# Shaping a minibinder against YgiN

The target is the bacterial quinol monooxygenase YgiN: MSKQALFIRHQAKPGCRDDVRRVWETFVKPRAAANPGHEAYYFCYDEGDPDTICVFQLYSSKEAMDAFLAGEWYPDYLKAVGEVVAAPPQISPAGLVWQKG

The starting design is a 93-residue minibinder: HKSLKELQKEQKKLIKNVAEEIGELAKEYAKVLKEHGKKATEEELKKVKEIVKTAKEIHQKAKGESDIVELTSYESHLGYLESQLFNLVKEAQ

Modelled complex:
């Protein structure tokens, strides 16, 4: 059992990767930072594609992940970020098989 | 503190509402074009039809879905589609 991983890939509109980051900083960052259910959160710029963002999250449980994704604030986040992305995000939940440390 | 079933119900309601709003935006697009004496290109018409079709398919898929991640993915997809259609409406003005 069971820690729950989540991979997300965002495709920004051309030149808008920093705009996606600013929306994320407004809605997601403070809530993730305050969330005891998040064990790790990495927000990364893809080095091969200037419009791609790669996110990895680790939750203490699936229930913690579900609660975060279904937060009452999330629809407002989706509305704001929808203006600056070129495609729906790719969202991939994953089971943790091995973790260094 | 909402239960898992309450979260699922709320996400499904949001999905239904956004899918319906997309249908209304498509009607608004046609109205705005007519008001401004404009026609959509064949590419724009195909895009609008595909947006509406996909939104309806997502709404139907959501009815039988219980996984929060999948429902969140449906919400994200609908938000993207709505933004695309909203931009078409703005361009027609």
């Amino acid at each position: 059992m069971s820690k729950q991983a989540l991979f997300i890939r965002h495709q920004a509109k051309p030149g808008c990767r920093d705009d996606v980051r600013r929306v994320w900083e407004t809605f997601v960052k403070p809530r993730a930072a305050a969330n005891p259910g998040h064990e790790a959160y990495y927000f990364c710029y893809d080095e091969g594609d200037p419009d791609t963002i790669c996110v990895f999250q680790l939750y203490s449980s699936k229930e913690a992940m579900d609660a975060f994704l279904a937060g009452e604030w999330y629809p407002d986040y989706l509305k704001a970020v929808g203006e600056v992305v070129a495609a729906p995000p790719q969202i991939s939940p994953a089971g943790l098989v091995w973790q260094k440390g | 503190h909402k239960s898992l079933k309450e979260l699922q119900k709320e996400q499904k309601k949001l999905i239904k509402n956004v899918a319906e709003e997309i249908g209304e935006l498509a009607k608004e697009y046609a109205k705005v074009l007519k008001e401004h004496g404009k026609k959509a290109t064949e590419e724009e018409l195909k895009k609008v039809k595909e947006i509406v079709k996909t939104a309806k398919e997502i709404h139907q898929k959501a009815k039988g879905e219980s996984d929060i991640v999948e429902l969140t993915s449906y919400e994200s997809h609908l938000g993207y589609l709505e933004s695309q259609l909203f931009n078409l409406v703005k361009e027609a003005q």

The site follows the target's helices from Lys62 to Glu83, then a loop from Val85 to Pro89 and a strand carrying Ile91 and Pro93. Binder helix 3 lies across this surface, while helix 1 meets target Ala70 and Pro75. Every structure and outcome here reflects a computer prediction, not a laboratory measurement.

Each variant edits the binder and is compared with the template, the best design so far.

## Helix 1 beside target Ala70

Q: What does E10I do on helix 1?

A: Predicted affinity holds level, and the template stays. Neither glutamate nor isoleucine keeps a lasting contact with the target.

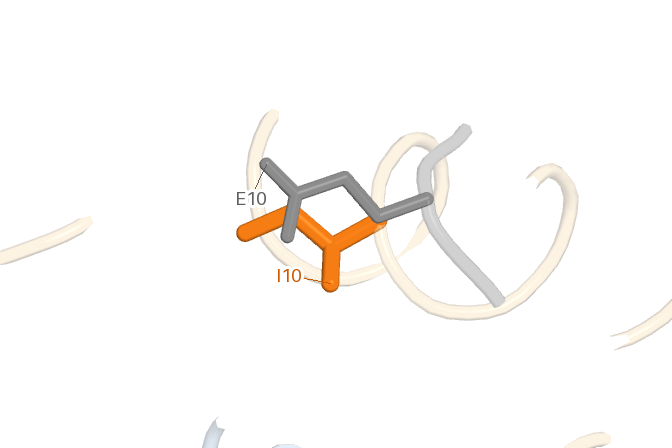
E10I, with the old side chain gray and the new one orange; target residues, blue in other close-ups, are too distant to draw. Here and below, any dashes link polar atoms that lie close in one sampled model; only those that persist from model to model count as bonds in the text.

Q: How does Q11W fare next door?

A: Predicted affinity falls sharply. Binder Gln11 rests against target Ala70, and tryptophan reaches Tyr74 and Pro75 as well. The added contacts do not explain the loss, though the ring may be too bulky to fit comfortably.

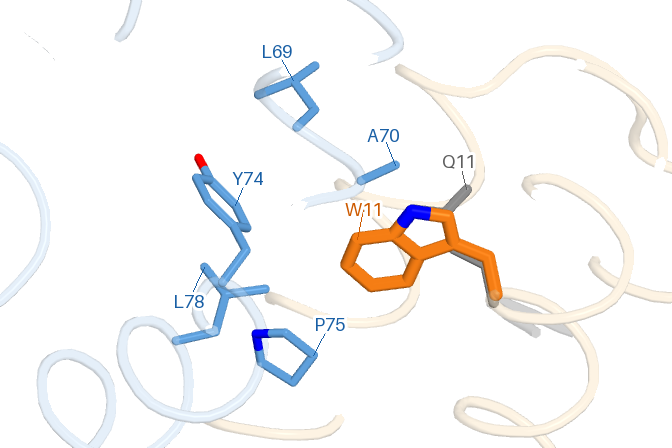
Q11W with target Ala70, Tyr74 and Pro75.

## The edges near target Glu83 and Glu72

Q: What follows from S83G on helix 3?

A: The modelled interface improves, and this variant becomes the template. Binder Ser83 hydrogen-bonds to the backbone of target Gly82, whereas glycine only grazes that spot. In exchange, binder Glu82 meets target Lys79, binder Phe86 meets target Glu83, and binder Asn87 bonds to the Glu83 backbone. Removing the side chain probably lets the helices settle closer.

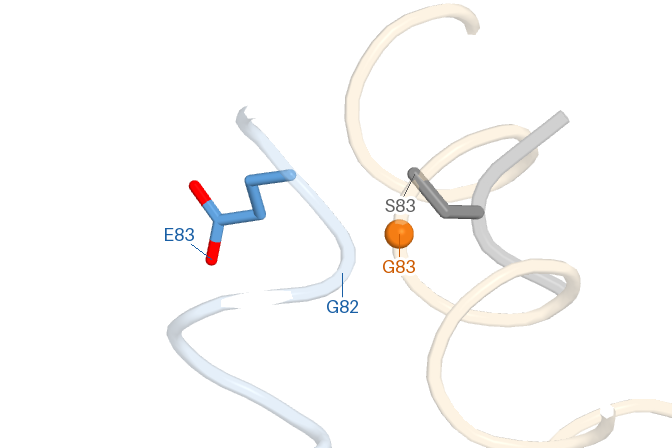
S83G with target Gly82 and Glu83.

Q: Does N87V, one turn along, change anything?

A: The predicted effect is neutral, so binder Asn87 stays. Valine trades the backbone hydrogen bond for packing against target Glu83, apparently an even exchange.

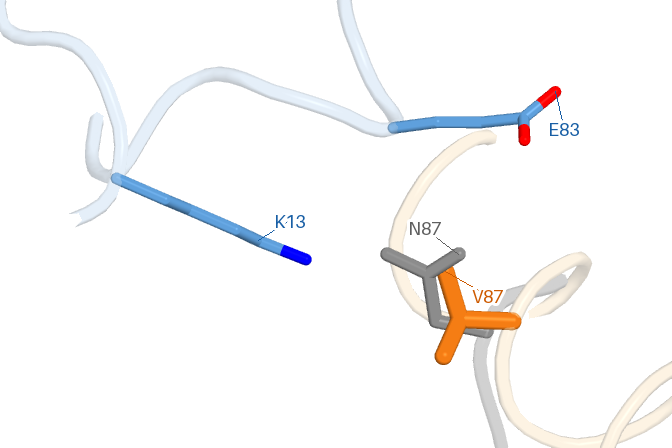
N87V with target Lys13 and Glu83.

Q: What about K2R, in the binder's opening loop?

A: Predicted affinity hardly moves, and the edit is dropped. Binder Lys2 forms a salt bridge with target Glu72, while arginine only brushes Ala70 and Glu72. That bridge seems to contribute little.

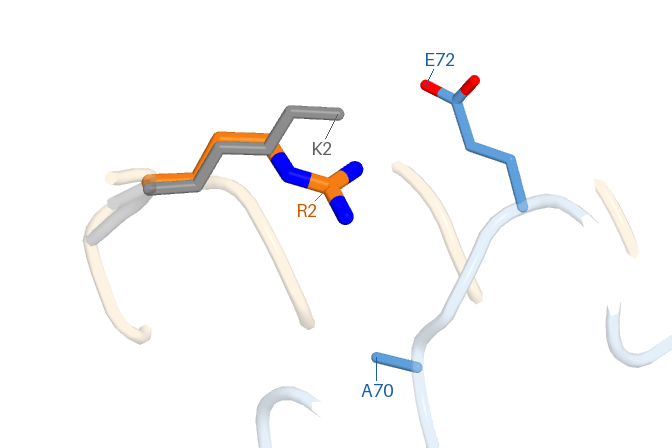
K2R with target Ala70 and Glu72.

Q: Back on helix 3, how does Q84T compare?

A: The modelled interface is about as good, and the template stands. Both side chains merely skim target Gly82. Some packing elsewhere lapses, including binder Ser76 against target Leu78, without evident cost.

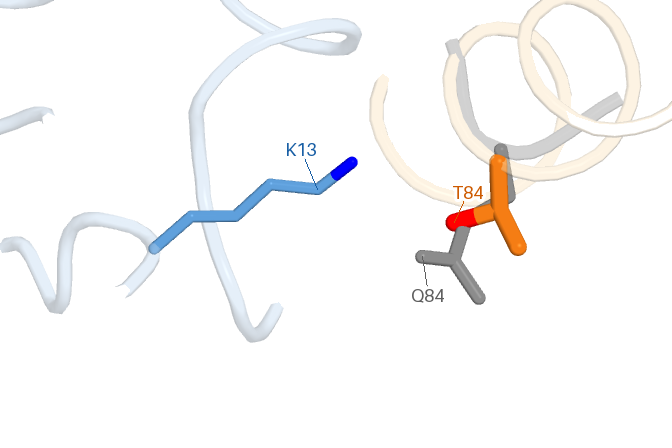
Q84T with target Lys13.

## Target Lys79, helix 1 and target Lys13

Q: What happens with E82Y on helix 3?

A: Predicted affinity rises, and the edit is carried forward. Binder Glu82 both lies against target Lys79 and pairs with its charge; tyrosine keeps only the packing. Its ring may suit the lysine's hydrocarbon stem better. Binder Leu7 and Asn87 also gain packing against target Ala67 and Glu83, respectively.

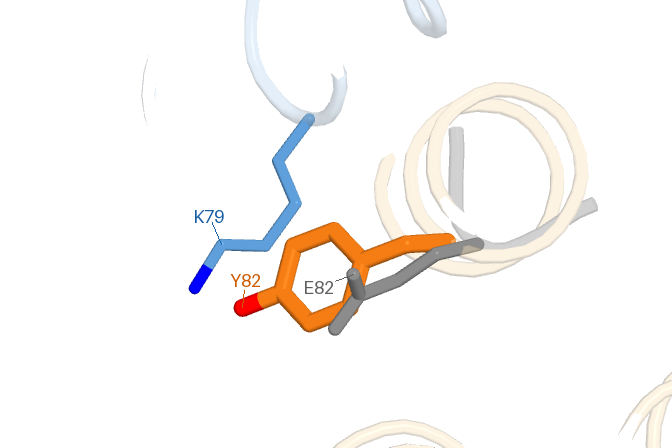
E82Y with target Lys79.

Q: How does E10I behave on this template?

A: Its predicted effect is again negligible, and it is left out. Isoleucine now approaches target Ala70 and Glu72, but only glancingly.

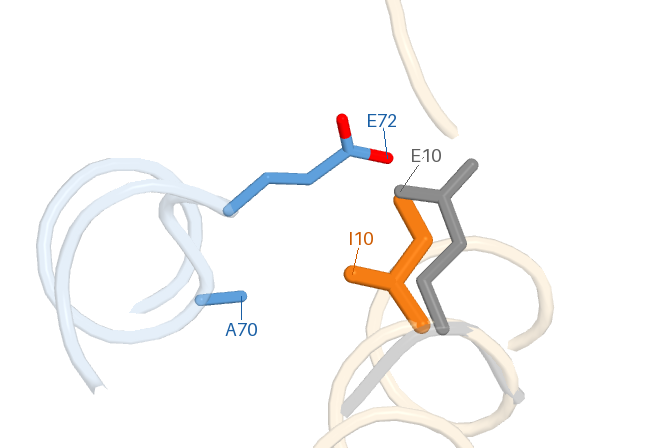
E10I with target Ala70 and Glu72.

Q: And G23K, farther along helix 1?

A: Predicted affinity is steady, so the template is kept. Neither glycine nor lysine engages the target from here.

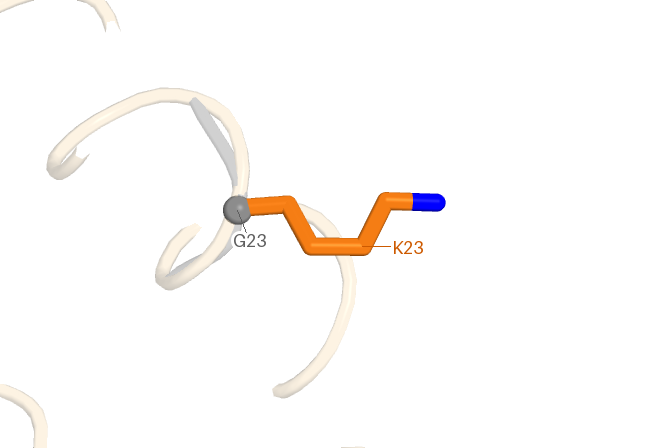
G23K, with no target residue near enough to draw.

Q: What does N87D do on helix 3?

A: The predicted effect is negative. Aspartate forms a salt bridge with target Lys13 but gives up asparagine's hydrogen bond and packing with target Glu83. Since valine loses that bond harmlessly, the likelier problem is a negative charge near Glu83.

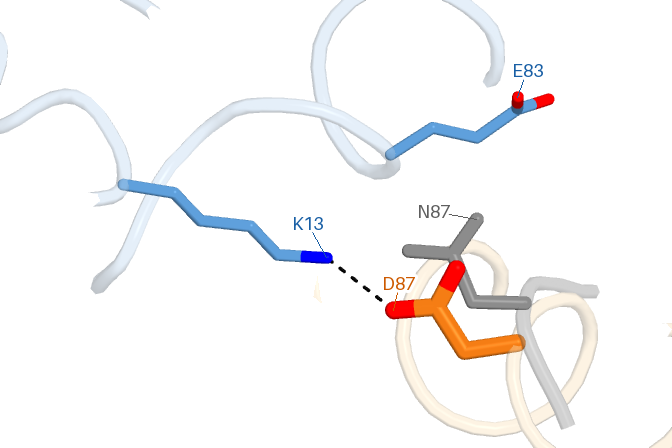
N87D with target Lys13 and Glu83.

## The central face around target Leu69 and Leu78

Q: How do L14A, I68Y, E75I and Y82S fare together?

A: The modelled interface deteriorates badly. Binder Ala14 and Ser82 scarcely reach target Pro75 and Lys79, respectively, where their larger predecessors sit snugly. Binder Tyr68 adds a bond to the backbone of target Ala70, but binder Gln11 loses its contact there. Binder Ile75 keeps glutamate's partners. Lost packing is a plausible cause, though no single edit can be blamed.

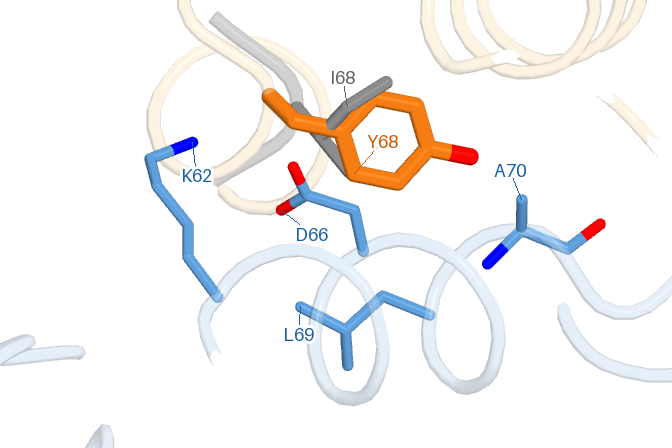
I68Y with target Lys62, Asp66, Leu69 and Ala70.

Q: What comes of combining E10I, T72F, E75L and Y82H?

A: The predicted effect is positive, and all four edits enter the template. Binder Phe72 keeps threonine's contacts with target Leu69 and Tyr74 and extends to Ile91. Binder Leu75 replaces a charged side chain against the nonpolar target Pro75 and Leu78. Binder Ile10 now leans on target Glu72, and binder His82 stays against target Lys79.

Elsewhere, binder Gln11 gains a hydrogen bond to the backbone of target Leu69, and binder Val18 meets target Pro75. Better hydrophobic matching probably helps, but the credit belongs to the group.

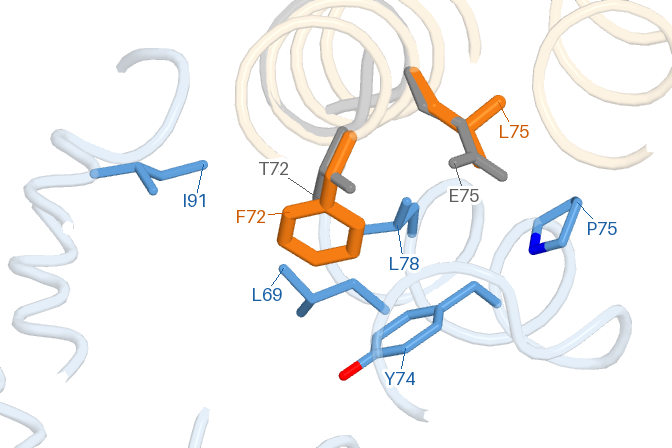
T72F and E75L with target Leu69, Tyr74, Pro75, Leu78 and Ile91.

Q: What is the effect of G79L, midway along helix 3?

A: Predicted affinity falls steeply. Binder Gly79 lightly touches the target helix, while leucine presses on target Pro75, Leu78 and Lys79. Binder Val18 and Leu75 both lose target Pro75, and binder Gln11 loses its hydrogen bond. The new side chain seems to wedge the surfaces apart.

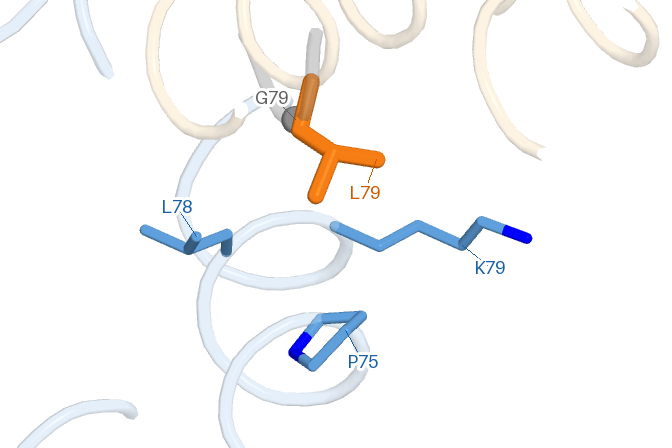
G79L with target Pro75, Leu78 and Lys79.

Q: How does Q11L compare on helix 1?

A: The modelled interface neither improves nor deteriorates, and binder Gln11 remains. Leucine cannot bond to the backbone of target Leu69 but still covers Ala70, which binder Ile10 now reaches too. Alongside the tryptophan variant, this suggests that size matters more here than polarity.

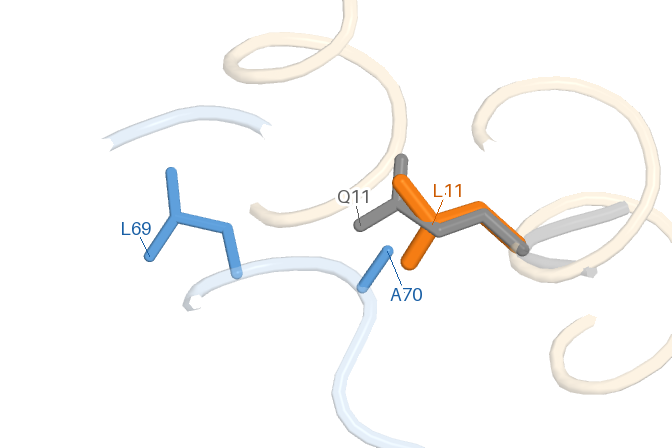
Q11L with target Leu69 and Ala70.

## Helix 3 from the target's strand to Glu83

Q: What do I68W, V69T, G83K and K90N do together?

A: The predicted effect is strongly negative. The binder can no longer be placed reliably, so its new contacts are unknown. In the template, binder Ile68 touches target Asp66, binder Val69 sits against target Met65 and Pro93, and binder Lys90 pairs with target Glu83. The variant alters all of these and puts a long side chain where binder Gly83 lies close to the target. Any of the four could contribute.

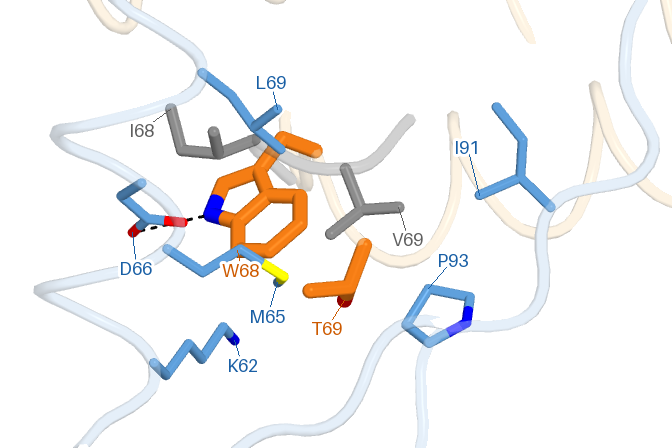
I68W and V69T with target Met65, Asp66, Ile91 and Pro93.

Q: Where do F72I, H77E, G79Y and N87E lead?

A: Predicted affinity falls a long way. Binder Ile72 stops short of target Ile91, and binder Glu87 loses hold of target Glu83, while binder Glu77 still meets target Pro88. Binder Tyr79 lies against target Leu78 and Lys79, and helix 1 sheds contacts. Bulk at position 79 and an acid at 87 echo earlier losses, though their shares cannot be separated here.

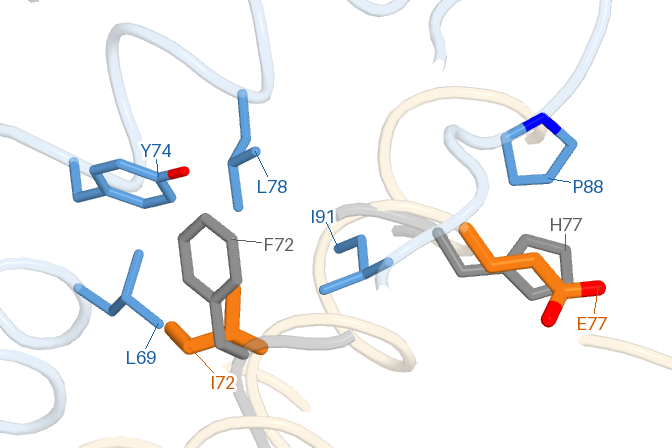
F72I and H77E with target Leu69, Tyr74, Pro88 and Ile91.

Q: What about L14I, F72V, S73T and Q84E?

A: The modelled interface deteriorates. Binder Val72 keeps target Leu69 and Tyr74 but loses Ile91. Binder Glu84 exchanges glutamine's bonds to the backbone of target Gly82 and Val85 for a salt bridge with Lys13. Binder Ile14 and Thr73 make much the same contacts as their predecessors, although helix 1 loosens elsewhere. Lost packing and hydrogen bonds may both matter.

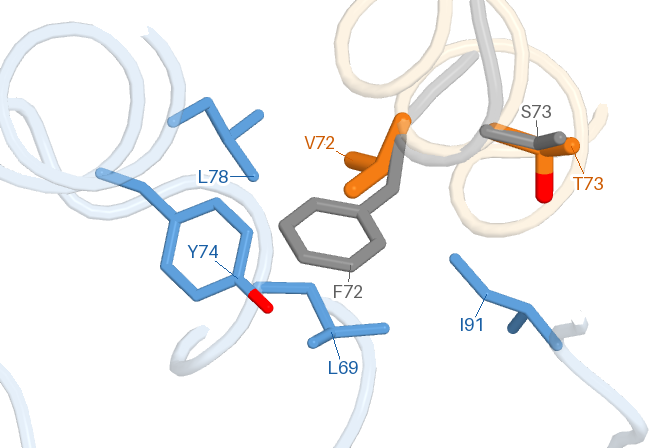
F72V and S73T with target Leu69, Tyr74, Leu78 and Ile91.

Q: How does N87Q fare?

A: Predicted affinity is essentially unchanged, and the template stays. Glutamine only grazes target Lys13 and Glu83, again suggesting that asparagine's hydrogen bond is dispensable.

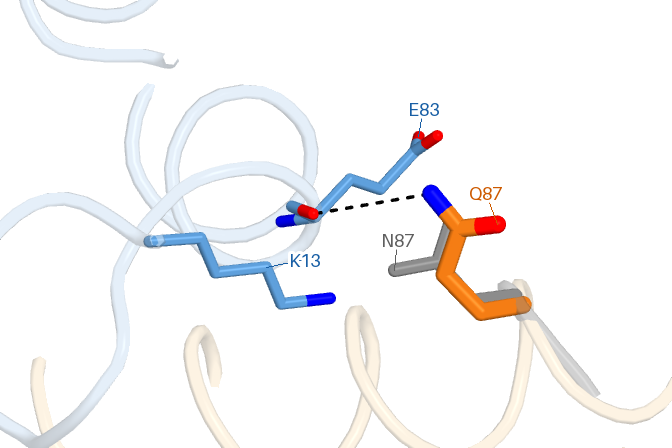
N87Q with target Lys13 and Glu83.

## The whole interface

The best design carries E10I, T72F, E75L, E82H (by way of tyrosine) and S83G, and its modelled interface is far better than that of the start.

Its sequence is: HKSLKELQKIQKKLIKNVAEEIGELAKEYAKVLKEHGKKATEEELKKVKEIVKTAKEIHQKAKGESDIVELFSYLSHLGYLHGQLFNLVKEAQ

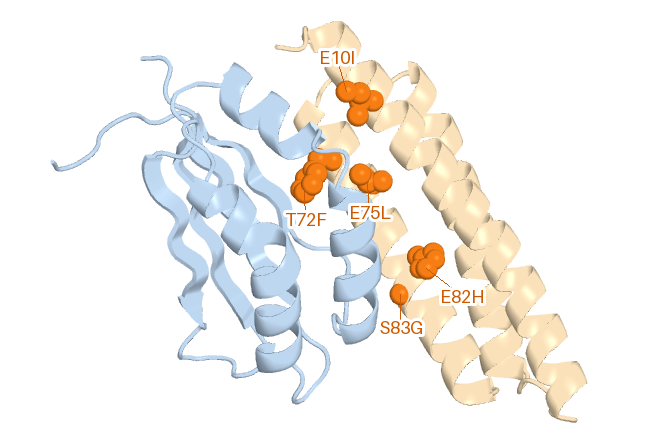
The final complex, with the target pale blue, the binder pale orange and side chains that differ from the start as orange spheres.

The predictions favor a nonpolar center on binder helix 3: Phe72 spanning target Leu69, Tyr74 and Ile91, and binder Leu75 covering target Pro75 and Leu78. Both preferences rest on grouped edits. Binder Val69 reaches target Met65 and Pro93, while binder Tyr80, never varied, covers the target loop from Val85 to Pro88. A ring at binder position 82, tyrosine or histidine, appears to suit target Lys79.

From helix 1, binder Leu7, Leu14 and Val18 add nonpolar support, and position 11 accepts a medium-sized glutamine or leucine. Where helix 3 passes close to the target helix, the predictions favor glycine at binder positions 79 and 83.

They argue against bulk at binder position 79, tryptophan at 11 and an acid at 87, where several neutral side chains serve about equally. Overall, this target appears to reward a close fit more than added salt bridges.